The binder, an antibody Fv, covers a patch of an Actinomycetes macro domain-containing protein where a helix and a short strand lie beside loops rich in acidic residues and prolines.

Target sequence: MVVIEVVRGDITEENVDAVVTAANESLLGGGGVDGAVHRAAGPRLAEAGAAIGPCLPGDAMATPAFDLDPPIRHVIHTVGPVWEGGDQGEAEVLASCYRRSVQVAEELGARSMAFPAIATGVYGYPAD

Starting design: VH: EVQLVESGGGLVQPGGSLRLSCAASGFTSSNDKMHWVRQAPGKGLEWVASIRIKRQYASYADSVKGRFTISADTSKNTAYLQMNSLRAEDTAVYYCARADSYGETYWGQGTLVTVSS VL: DIQMTQSPSSLSASVGDRVTITCRASQSIWNELAWYQQKPGKAPKLLIYSASRLQSGVPSRFSGSRSGTDFTLTISSLQPEDFATYYCQQILSYPWTFGQGTKVEIK

Predicted starting complex, target first:
Amino acid sequence: MVVIEVVRGDITEENVDAVVTAANESLLGGGGVDGAVHRAAGPRLAEAGAAIGPCLPGDAMATPAFDLDPPIRHVIHTVGPVWEGGDQGEAEVLASCYRRSVQVAEELGARSMAFPAIATGVYGYPAD
Amino acid sequence: EVQLVESGGGLVQPGGSLRLSCAASGFTSSNDKMHWVRQAPGKGLEWVASIRIKRQYASYADSVKGRFTISADTSKNTAYLQMNSLRAEDTAVYYCARADSYGETYWGQGTLVTVSS
Amino acid sequence: DIQMTQSPSSLSASVGDRVTITCRASQSIWNELAWYQQKPGKAPKLLIYSASRLQSGVPSRFSGSRSGTDFTLTISSLQPEDFATYYCQQILSYPWTFGQGTKVEIK
Repeated sequence: MVVIEVVRGDITEENVDAVVTAANESLLGGGGVDGAVHRAAGPRLAEAGAAIGPCLPGDAMATPAFDLDPPIRHVIHTVGPVWEGGDQGEAEVLASCYRRSVQVAEELGARSMAFPAIATGVYGYPAD
Repeated sequence: EVQLVESGGGLVQPGGSLRLSCAASGFTSSNDKMHWVRQAPGKGLEWVASIRIKRQYASYADSVKGRFTISADTSKNTAYLQMNSLRAEDTAVYYCARADSYGETYWGQGTLVTVSS
Repeated sequence: DIQMTQSPSSLSASVGDRVTITCRASQSIWNELAWYQQKPGKAPKLLIYSASRLQSGVPSRFSGSRSGTDFTLTISSLQPEDFATYYCQQILSYPWTFGQGTKVEIK
């Protein structure tokens, strides 16, 4: 069973096995939370992303966490929807991001994982 | 330019304690880690402990868990290995090592710890 | 834990020979593999990091390669100073694990 945390602060400082980043499809890094994760994990994270990408919206893929270990052993890259008003299937894509991220964590044997609050994709969006 | 110097090894009786130090210089990466690896006489290499220096998160080999403590003083660029409840099988040369963000690893010369009656 | 199986355990070769040492990981370690040379009484010396990247100051006759979980250290033309024991090491996850070593003897 994976213990799940939602974090509004610096997710790279959490004591968890896996952290989820809000990636773009290339998995090569970006701004915001993804930029912070890449900066803390180091340049090997983008190299690993390039080897397994691209990642489609609604999907999740894992890489090692590199400089975040210990304690963080895995980075789970998930690609959310581009939010266009909420009626283009964005909620279902976002739900898929959560399901796939938890599934990937389970496959990795992670006992704990942290999601960034921004990865919910919508301020105040219900997590059910 | 990159230098790692271990100290603190010596002869100690079973059940005793020692504290090893590893002074580092020439490192500029804020994401560097410090590691201890040991080698018993005539044997291969065995990882002992690692610390993520900035946040002080540590990991230990099962063979030393509960007996050894790794720590780091970032102001002095020094890592420590506190070894308690020493056993004969802890006899080894202890190396410190430090990796950069690309995985390039630098090693010290080692310090000998002998645990004998 | 990730096991590193290194082969051969020893070999003898002549100066000028091409020498190949292999190491297999029990699961994916990406490119997180290092090769070391160790001479008696000395600390291990890093030769290759990230599976194929040559450490500064290491002669170009040393090279590393990867195919899946199989890793290879190659010495293209063996020199008298290459008489040593060689180890592979995975650095992906803790515990760090090493191959059992390959002793290279020059005849």

Numbering runs sequentially along each chain, not by an antibody scheme. The heavy chain meets the target's loops at T12–N15 and F66–P71 and its helix at P43 and R44. The light chain covers more of that helix, the strand at T63 and P64, and part of the F66–P71 loop. All structures and outcomes here are computed, and none has been checked by experiment.

## Mutant 1

What happens with heavy-chain R55→K / light-chain L92→G? In the starting design, R55 in CDR-H2 forms a salt bridge with the target's E13, and L92 in CDR-L3 rests on the target's P64.

The mutant ranks far worse, so the start remains the working design. It cannot be placed reliably on the target, leaving no new contacts to inspect. Lysine has less reach than arginine and glycine removes a hydrophobic side chain, so either swap could be responsible.

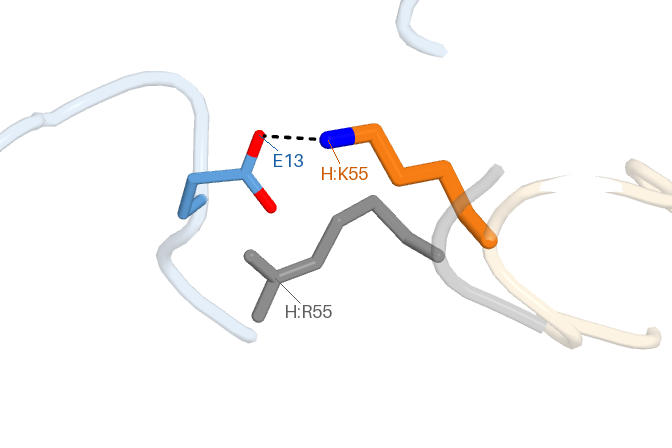
Heavy-chain R55→K is shown near the target's E13, with the old side chain gray, the new one orange and the target's residue blue. The close-ups each come from a single predicted structure, whose polar contacts are dashed; the text goes by what most predictions agree on, which may be fewer bonds.

## Mutant 2

Does the charge reversal heavy-chain E104→R matter? This CDR-H3 glutamate has no lasting contact with the target.

The swap is predicted to be helpful and joins the working design. Arginine makes no lasting contact either, and heavy-chain K33 loses its hydrogen bond to the backbone of the target's F66. The contacts do not explain the gain, though a more positive binder may suit this largely acidic patch.

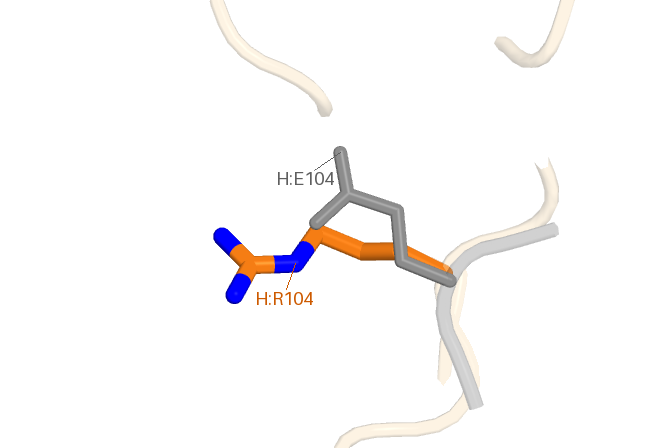
Heavy-chain E104→R is shown with no target residue near enough to draw.

## Mutant 3

How does heavy-chain S101→F / light-chain Y94→V fare? S101 in CDR-H3 touches the target's P43 and hydrogen-bonds to its R44 and D67, while Y94 in CDR-L3 lies against the target's D69.

The ranking hardly moves, and neither swap is kept. F101 retains the backbone hydrogen bond to R44 and contacts the target's G42, P43 and D67, while V94 touches its P70. The serine's bond to D67 is gone, but heavy-chain N31 and K33 now engage that aspartate, which may compensate.

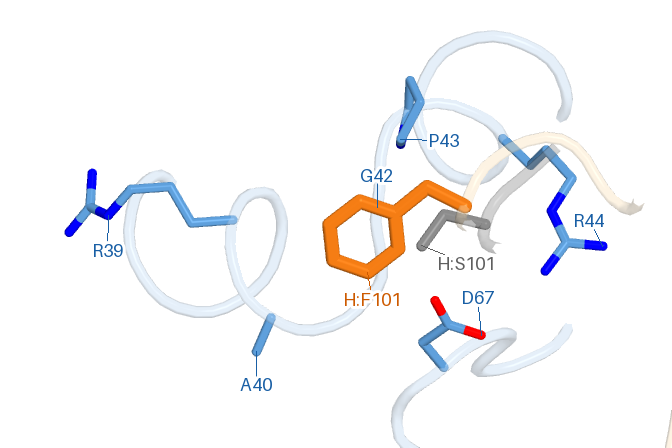
Heavy-chain S101→F is shown among target residues including G42, P43, R44 and D67.

## Mutant 4

What comes of light-chain W30→F / Y94→P? W30 in CDR-L1 spreads across the target's A48, I52, T63 and P64, and Y94 leans on its D69.

The pair is predicted to be harmless but brings no gain, and it is set aside. The smaller F30 reaches only P64, and P94 touches the target's P70. New contacts elsewhere may offset the lost packing, including hydrogen bonds from heavy-chain K33 to the target's F66 backbone and from light-chain S93 to its D69.

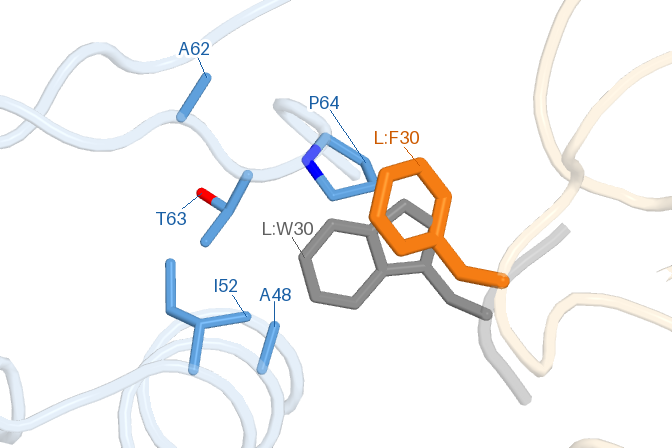
Light-chain W30→F is shown with the target's A48, I52, A62, T63 and P64.

## Mutant 5

What does light-chain Y94→R do alone? It puts a positive side chain where the tyrosine meets the target's acidic D69.

The modelled interface deteriorates, and the working design keeps its tyrosine. R94 forms a salt bridge with D69, touches the target's P70 and hydrogen-bonds to its P71 backbone. However, it also comes close to the target's R73, and repulsion between the like charges may outweigh those gains.

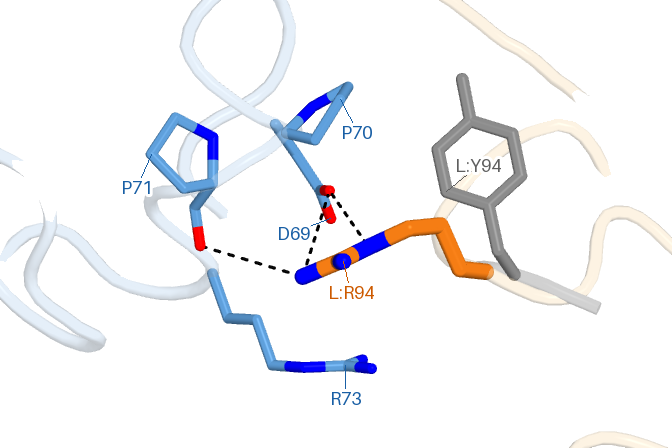
Light-chain Y94→R is shown with the target's D69, P70, P71 and R73.

## Mutant 6

How does the target's R44 take to heavy-chain G103→E / light-chain E32→D? G103 in CDR-H3 only grazes it, whereas E32 in CDR-L1 forms a salt bridge with it and also lies against the target's F66.

This mutant is a poorer predicted binder and is dropped. Both new acids pair with R44, but D32 no longer reaches F66. Despite some gains elsewhere, heavy-chain S101 loses its backbone bond to R44 and light-chain W30 loses the target's T63. The added salt bridge may come at the cost of the surrounding fit, though neither swap can be singled out.

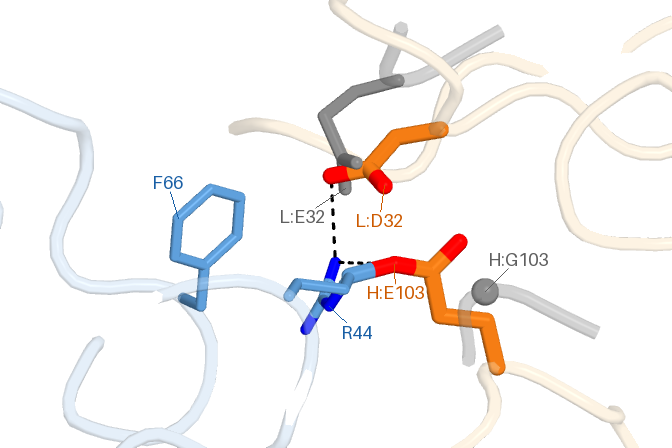
Light-chain E32→D and heavy-chain G103→E are shown with the target's R44 and F66.

## Mutant 7

What follows from heavy-chain Y57→F / Y102→A? Both tyrosines sit on target prolines, Y57 in CDR-H2 on P70 and P71, and Y102 in CDR-H3 on P43.

The mutant ranks worse, so both tyrosines stay. F57 keeps its proline contacts and adds the target's E13 and N15, while A102 loses P43 and merely brushes the target's R44. Aromatic rings pack well against proline, making the missing ring at 102 a plausible cause, although that swap is not tested alone.

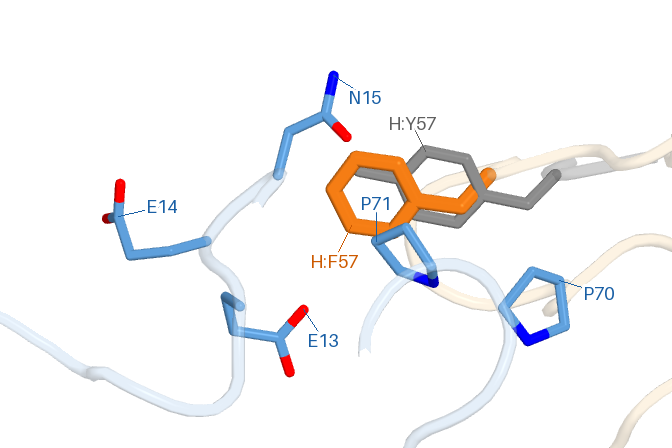
Heavy-chain Y57→F is shown with the target's E13, E14, N15, P70 and P71.

## Mutant 8

What about heavy-chain A99→L / light-chain Y94→R? A99 in CDR-H3 has no stable target contact, and Y94 still rests on the target's D69.

The modelled interface improves, and both swaps enter the working design. L99 just grazes the target's R44, R94 forms a salt bridge with D69, and heavy-chain R55 gains a hydrogen bond to the target's E14 backbone. Since Y94→R alone ranks worse in the same background, leucine makes the difference, by itself or together with arginine. Its slight contact explains little, but it may help shape CDR-H3.

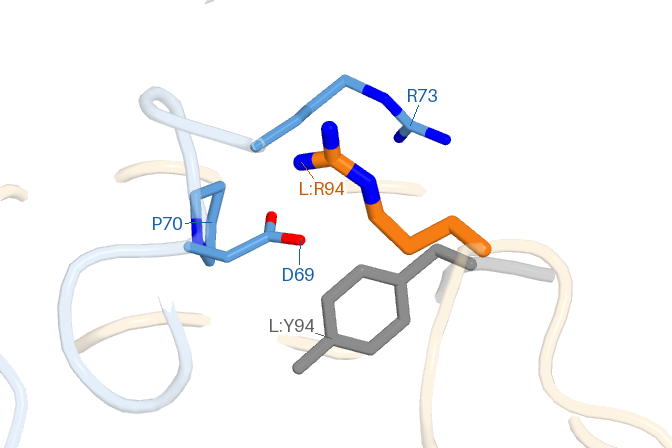
Light-chain Y94→R is shown with the target's D69, P70 and R73.

## Mutant 9

Where does heavy-chain L99→R / light-chain L92→I lead? L99 lies at the edge of the target's R44, and L92 sits against its P64.

The result is a far poorer predicted binder, and both leucines are retained. I92 still touches P64, while R99 has no lasting target contact. CDR-H2 contacts shift: heavy-chain K54 gains a salt bridge with the target's E13, and heavy-chain R55 loses the target's E14 and P71. A positive charge near R44 may be unfavorable, but isoleucine's different branching could also contribute.

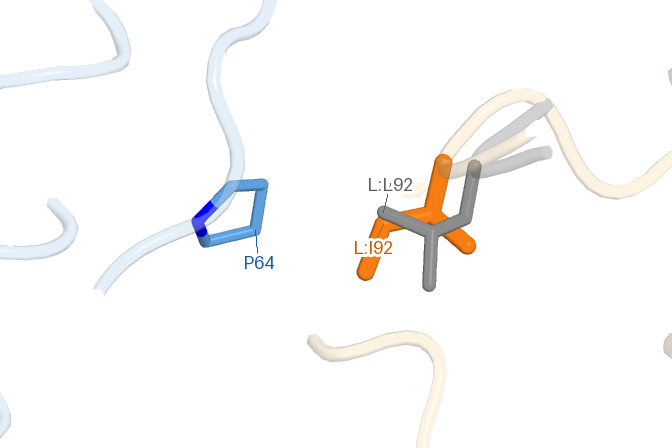
Light-chain L92→I is shown beside the target's P64.

## Mutant 10

Does heavy-chain N31→Q change anything? This CDR-H1 asparagine makes no sustained contact with the target.

The swap is predicted to be harmless, and the working design stays as it is. Glutamine carries the same amide on a longer arm but also finds no regular partner, which probably explains the unchanged ranking.

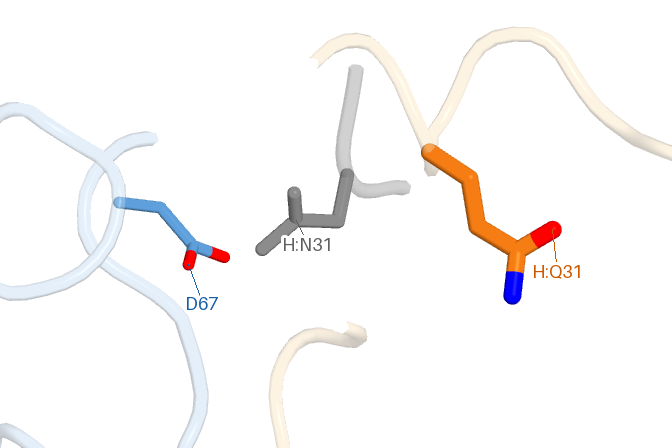
Heavy-chain N31→Q is shown near the target's D67.

## Mutant 11

What is the effect of heavy-chain R52→S? This CDR-H2 arginine hydrogen-bonds to the target's backbone at D67, L68 and P70, and lies against L68 and P70.

The swap is predicted to be harmful and is discarded. Serine keeps only a packing contact with P70. Heavy-chain K33 and R55 pick up backbone bonds to that loop, but R55 lets go of the target's E13 and E14. Serine seems too short to replace an arginine that can reach several backbone carbonyls at once.

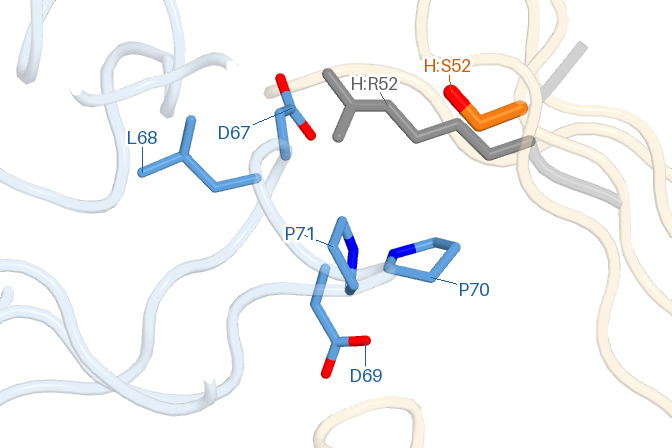
Heavy-chain R52→S is shown against the target's loop from D67 to P71.

## Mutant 12

How does a shorter side chain fare in heavy-chain N31→S? The asparagine it replaces has no settled partner on the target.

The mutant ranks about level with the working design and is not adopted. Serine forms no lasting contact either. Together with the glutamine result, this suggests that the position tolerates neutral polar residues of different lengths.

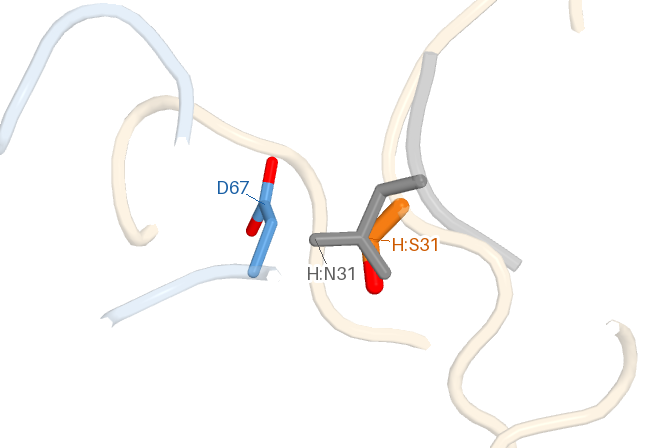
Heavy-chain N31→S is shown near the target's D67.

## Mutant 13

What happens with heavy-chain A58→I / light-chain R53→K? A58 in CDR-H2 has no stable target contact, while R53 in CDR-L2 forms a salt bridge with E47 on the target's helix.

The mutant is a better predicted binder and becomes the working design. K53 preserves the salt bridge, and I58 remains without a target partner. Heavy-chain K33 gains a bond to the target's D67 backbone, while heavy-chain R52 loses its packing against the target's L68 and heavy-chain R55 its bond to the target's E14. These mixed changes neither explain the gain nor show which swap supplies it.

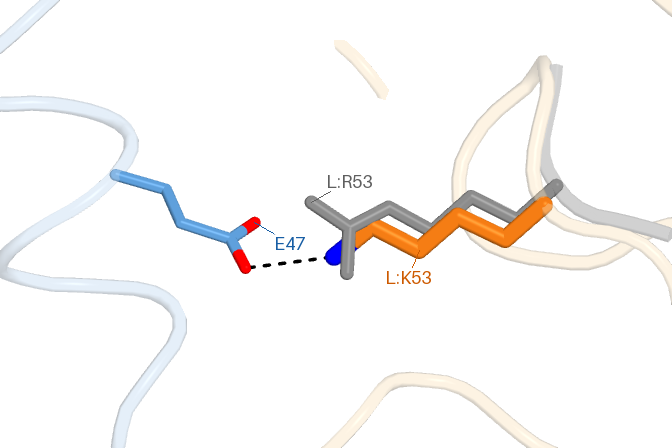
Light-chain R53→K is shown with the target's E47.

## Mutant 14

What does an aromatic ring do in heavy-chain D100→Y? This CDR-H3 aspartate only skims the target's R44 and D67.

The modelled interface deteriorates sharply, so the aspartate stays. Y100 makes no lasting target contact, and its neighbor S101 loses its hold on the target's P43, R44 and D67. D100 probably supports the loop shape that presents S101, showing how a residue can matter while hardly touching the target.

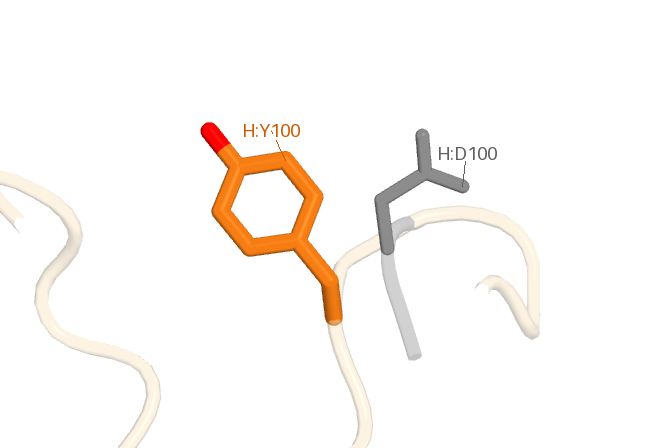
Heavy-chain D100→Y is shown with no target residue close enough to appear.

## Mutant 15

How does the design respond to light-chain R94→I? The arginine forms a salt bridge with the target's D69.

The modelled interface is about as good as before, and R94 remains. Isoleucine has no sustained target contact, but heavy-chain R52, R55 and Y57 gain contacts with the target's L68, E14 and N15, respectively. The salt bridge appears either to be worth little or to be readily offset.

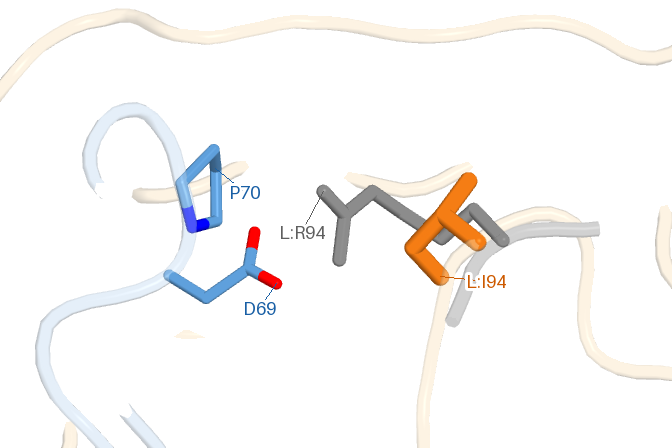
Light-chain R94→I is shown with the target's D69 and P70.

## Mutant 16

What results from heavy-chain D100→Y / light-chain E32→D? D100 brushes the target's R44 and D67, while E32 pairs with R44 and touches the target's F66.

This mutant ranks far worse and is not carried forward. Its position on the target is too uncertain for contacts to be described. D100→Y is predicted to be very harmful alone and could account for the drop, and shortening E32 does not rescue it.

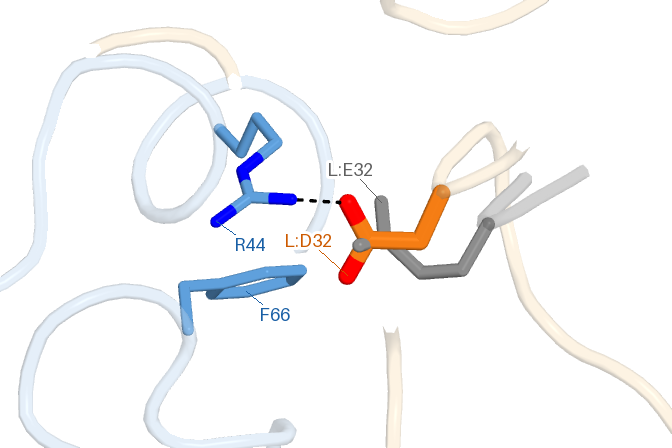
Light-chain E32→D is shown with the target's R44 and F66.

## Mutant 17

What does heavy-chain Y57→I do? The tyrosine lies across the target's P70 and P71.

The swap is predicted to be harmless, with no advantage, so the tyrosine stays. Isoleucine covers the same prolines, and heavy-chain R55 regains its bond to the target's E14 backbone. Nonpolar packing seems sufficient here, with or without a ring.

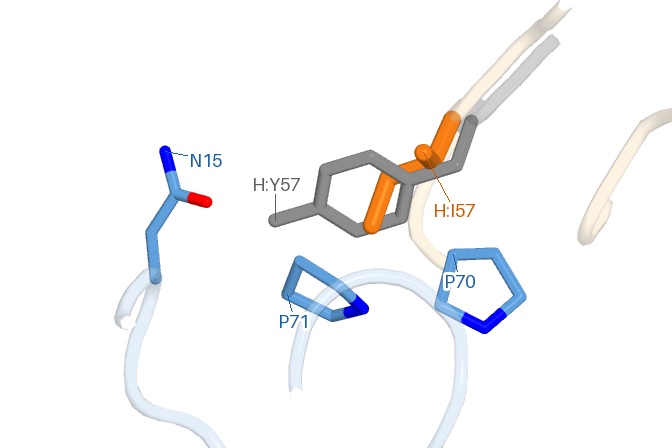
Heavy-chain Y57→I is shown with the target's N15, P70 and P71.

## The resulting design

The best design is mutant 13, which carries heavy-chain A58→I / A99→L / E104→R and light-chain R53→K / Y94→R. It ranks far better than the start, and its interface is predicted with confidence.

Final design: VH: EVQLVESGGGLVQPGGSLRLSCAASGFTSSNDKMHWVRQAPGKGLEWVASIRIKRQYISYADSVKGRFTISADTSKNTAYLQMNSLRAEDTAVYYCARLDSYGRTYWGQGTLVTVSS VL: DIQMTQSPSSLSASVGDRVTITCRASQSIWNELAWYQQKPGKAPKLLIYSASKLQSGVPSRFSGSRSGTDFTLTISSLQPEDFATYYCQQILSRPWTFGQGTKVEIK

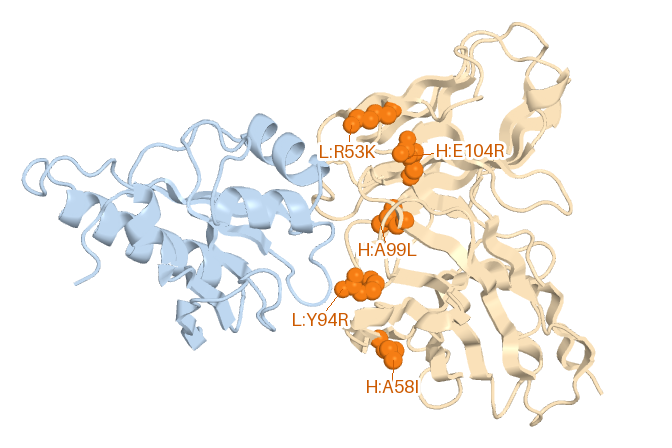
The whole final complex is shown with the target pale blue, the binder pale orange and the side chains that differ from the start as orange spheres.

## What does this target want from a binder?

Along the target's acidic loops, the predictions favor long, positive hydrogen-bond donors: heavy-chain K33 and R52 for the backbone of D67–P70, and heavy-chain R55 for E13. The target's prolines suit nonpolar partners, with tyrosine or isoleucine at heavy-chain 57 on P70 and P71, heavy-chain Y102 on P43, and light-chain W30 and L92 on P64.

On the helix, the favored design matches charges, with light-chain E32 facing the target's R44 and light-chain K53 facing its E47. The backbone at heavy-chain 101 also holds R44, apparently supported by heavy-chain D100. The predictions favor heavy-chain L99 and R104 despite their little or no direct contact, while heavy-chain 31 and light-chain 94 allow some variety.

They argue against tyrosine at heavy-chain 100, serine at heavy-chain 52 and, more tentatively, a positive charge close to the target's R73. Paired swaps also suggest caution with lysine at heavy-chain 55, arginine at heavy-chain 99, losing the ring at heavy-chain 102, replacing light-chain L92, and rearranging the acids around the target's R44. An extra salt bridge is not enough to make a better predicted binder.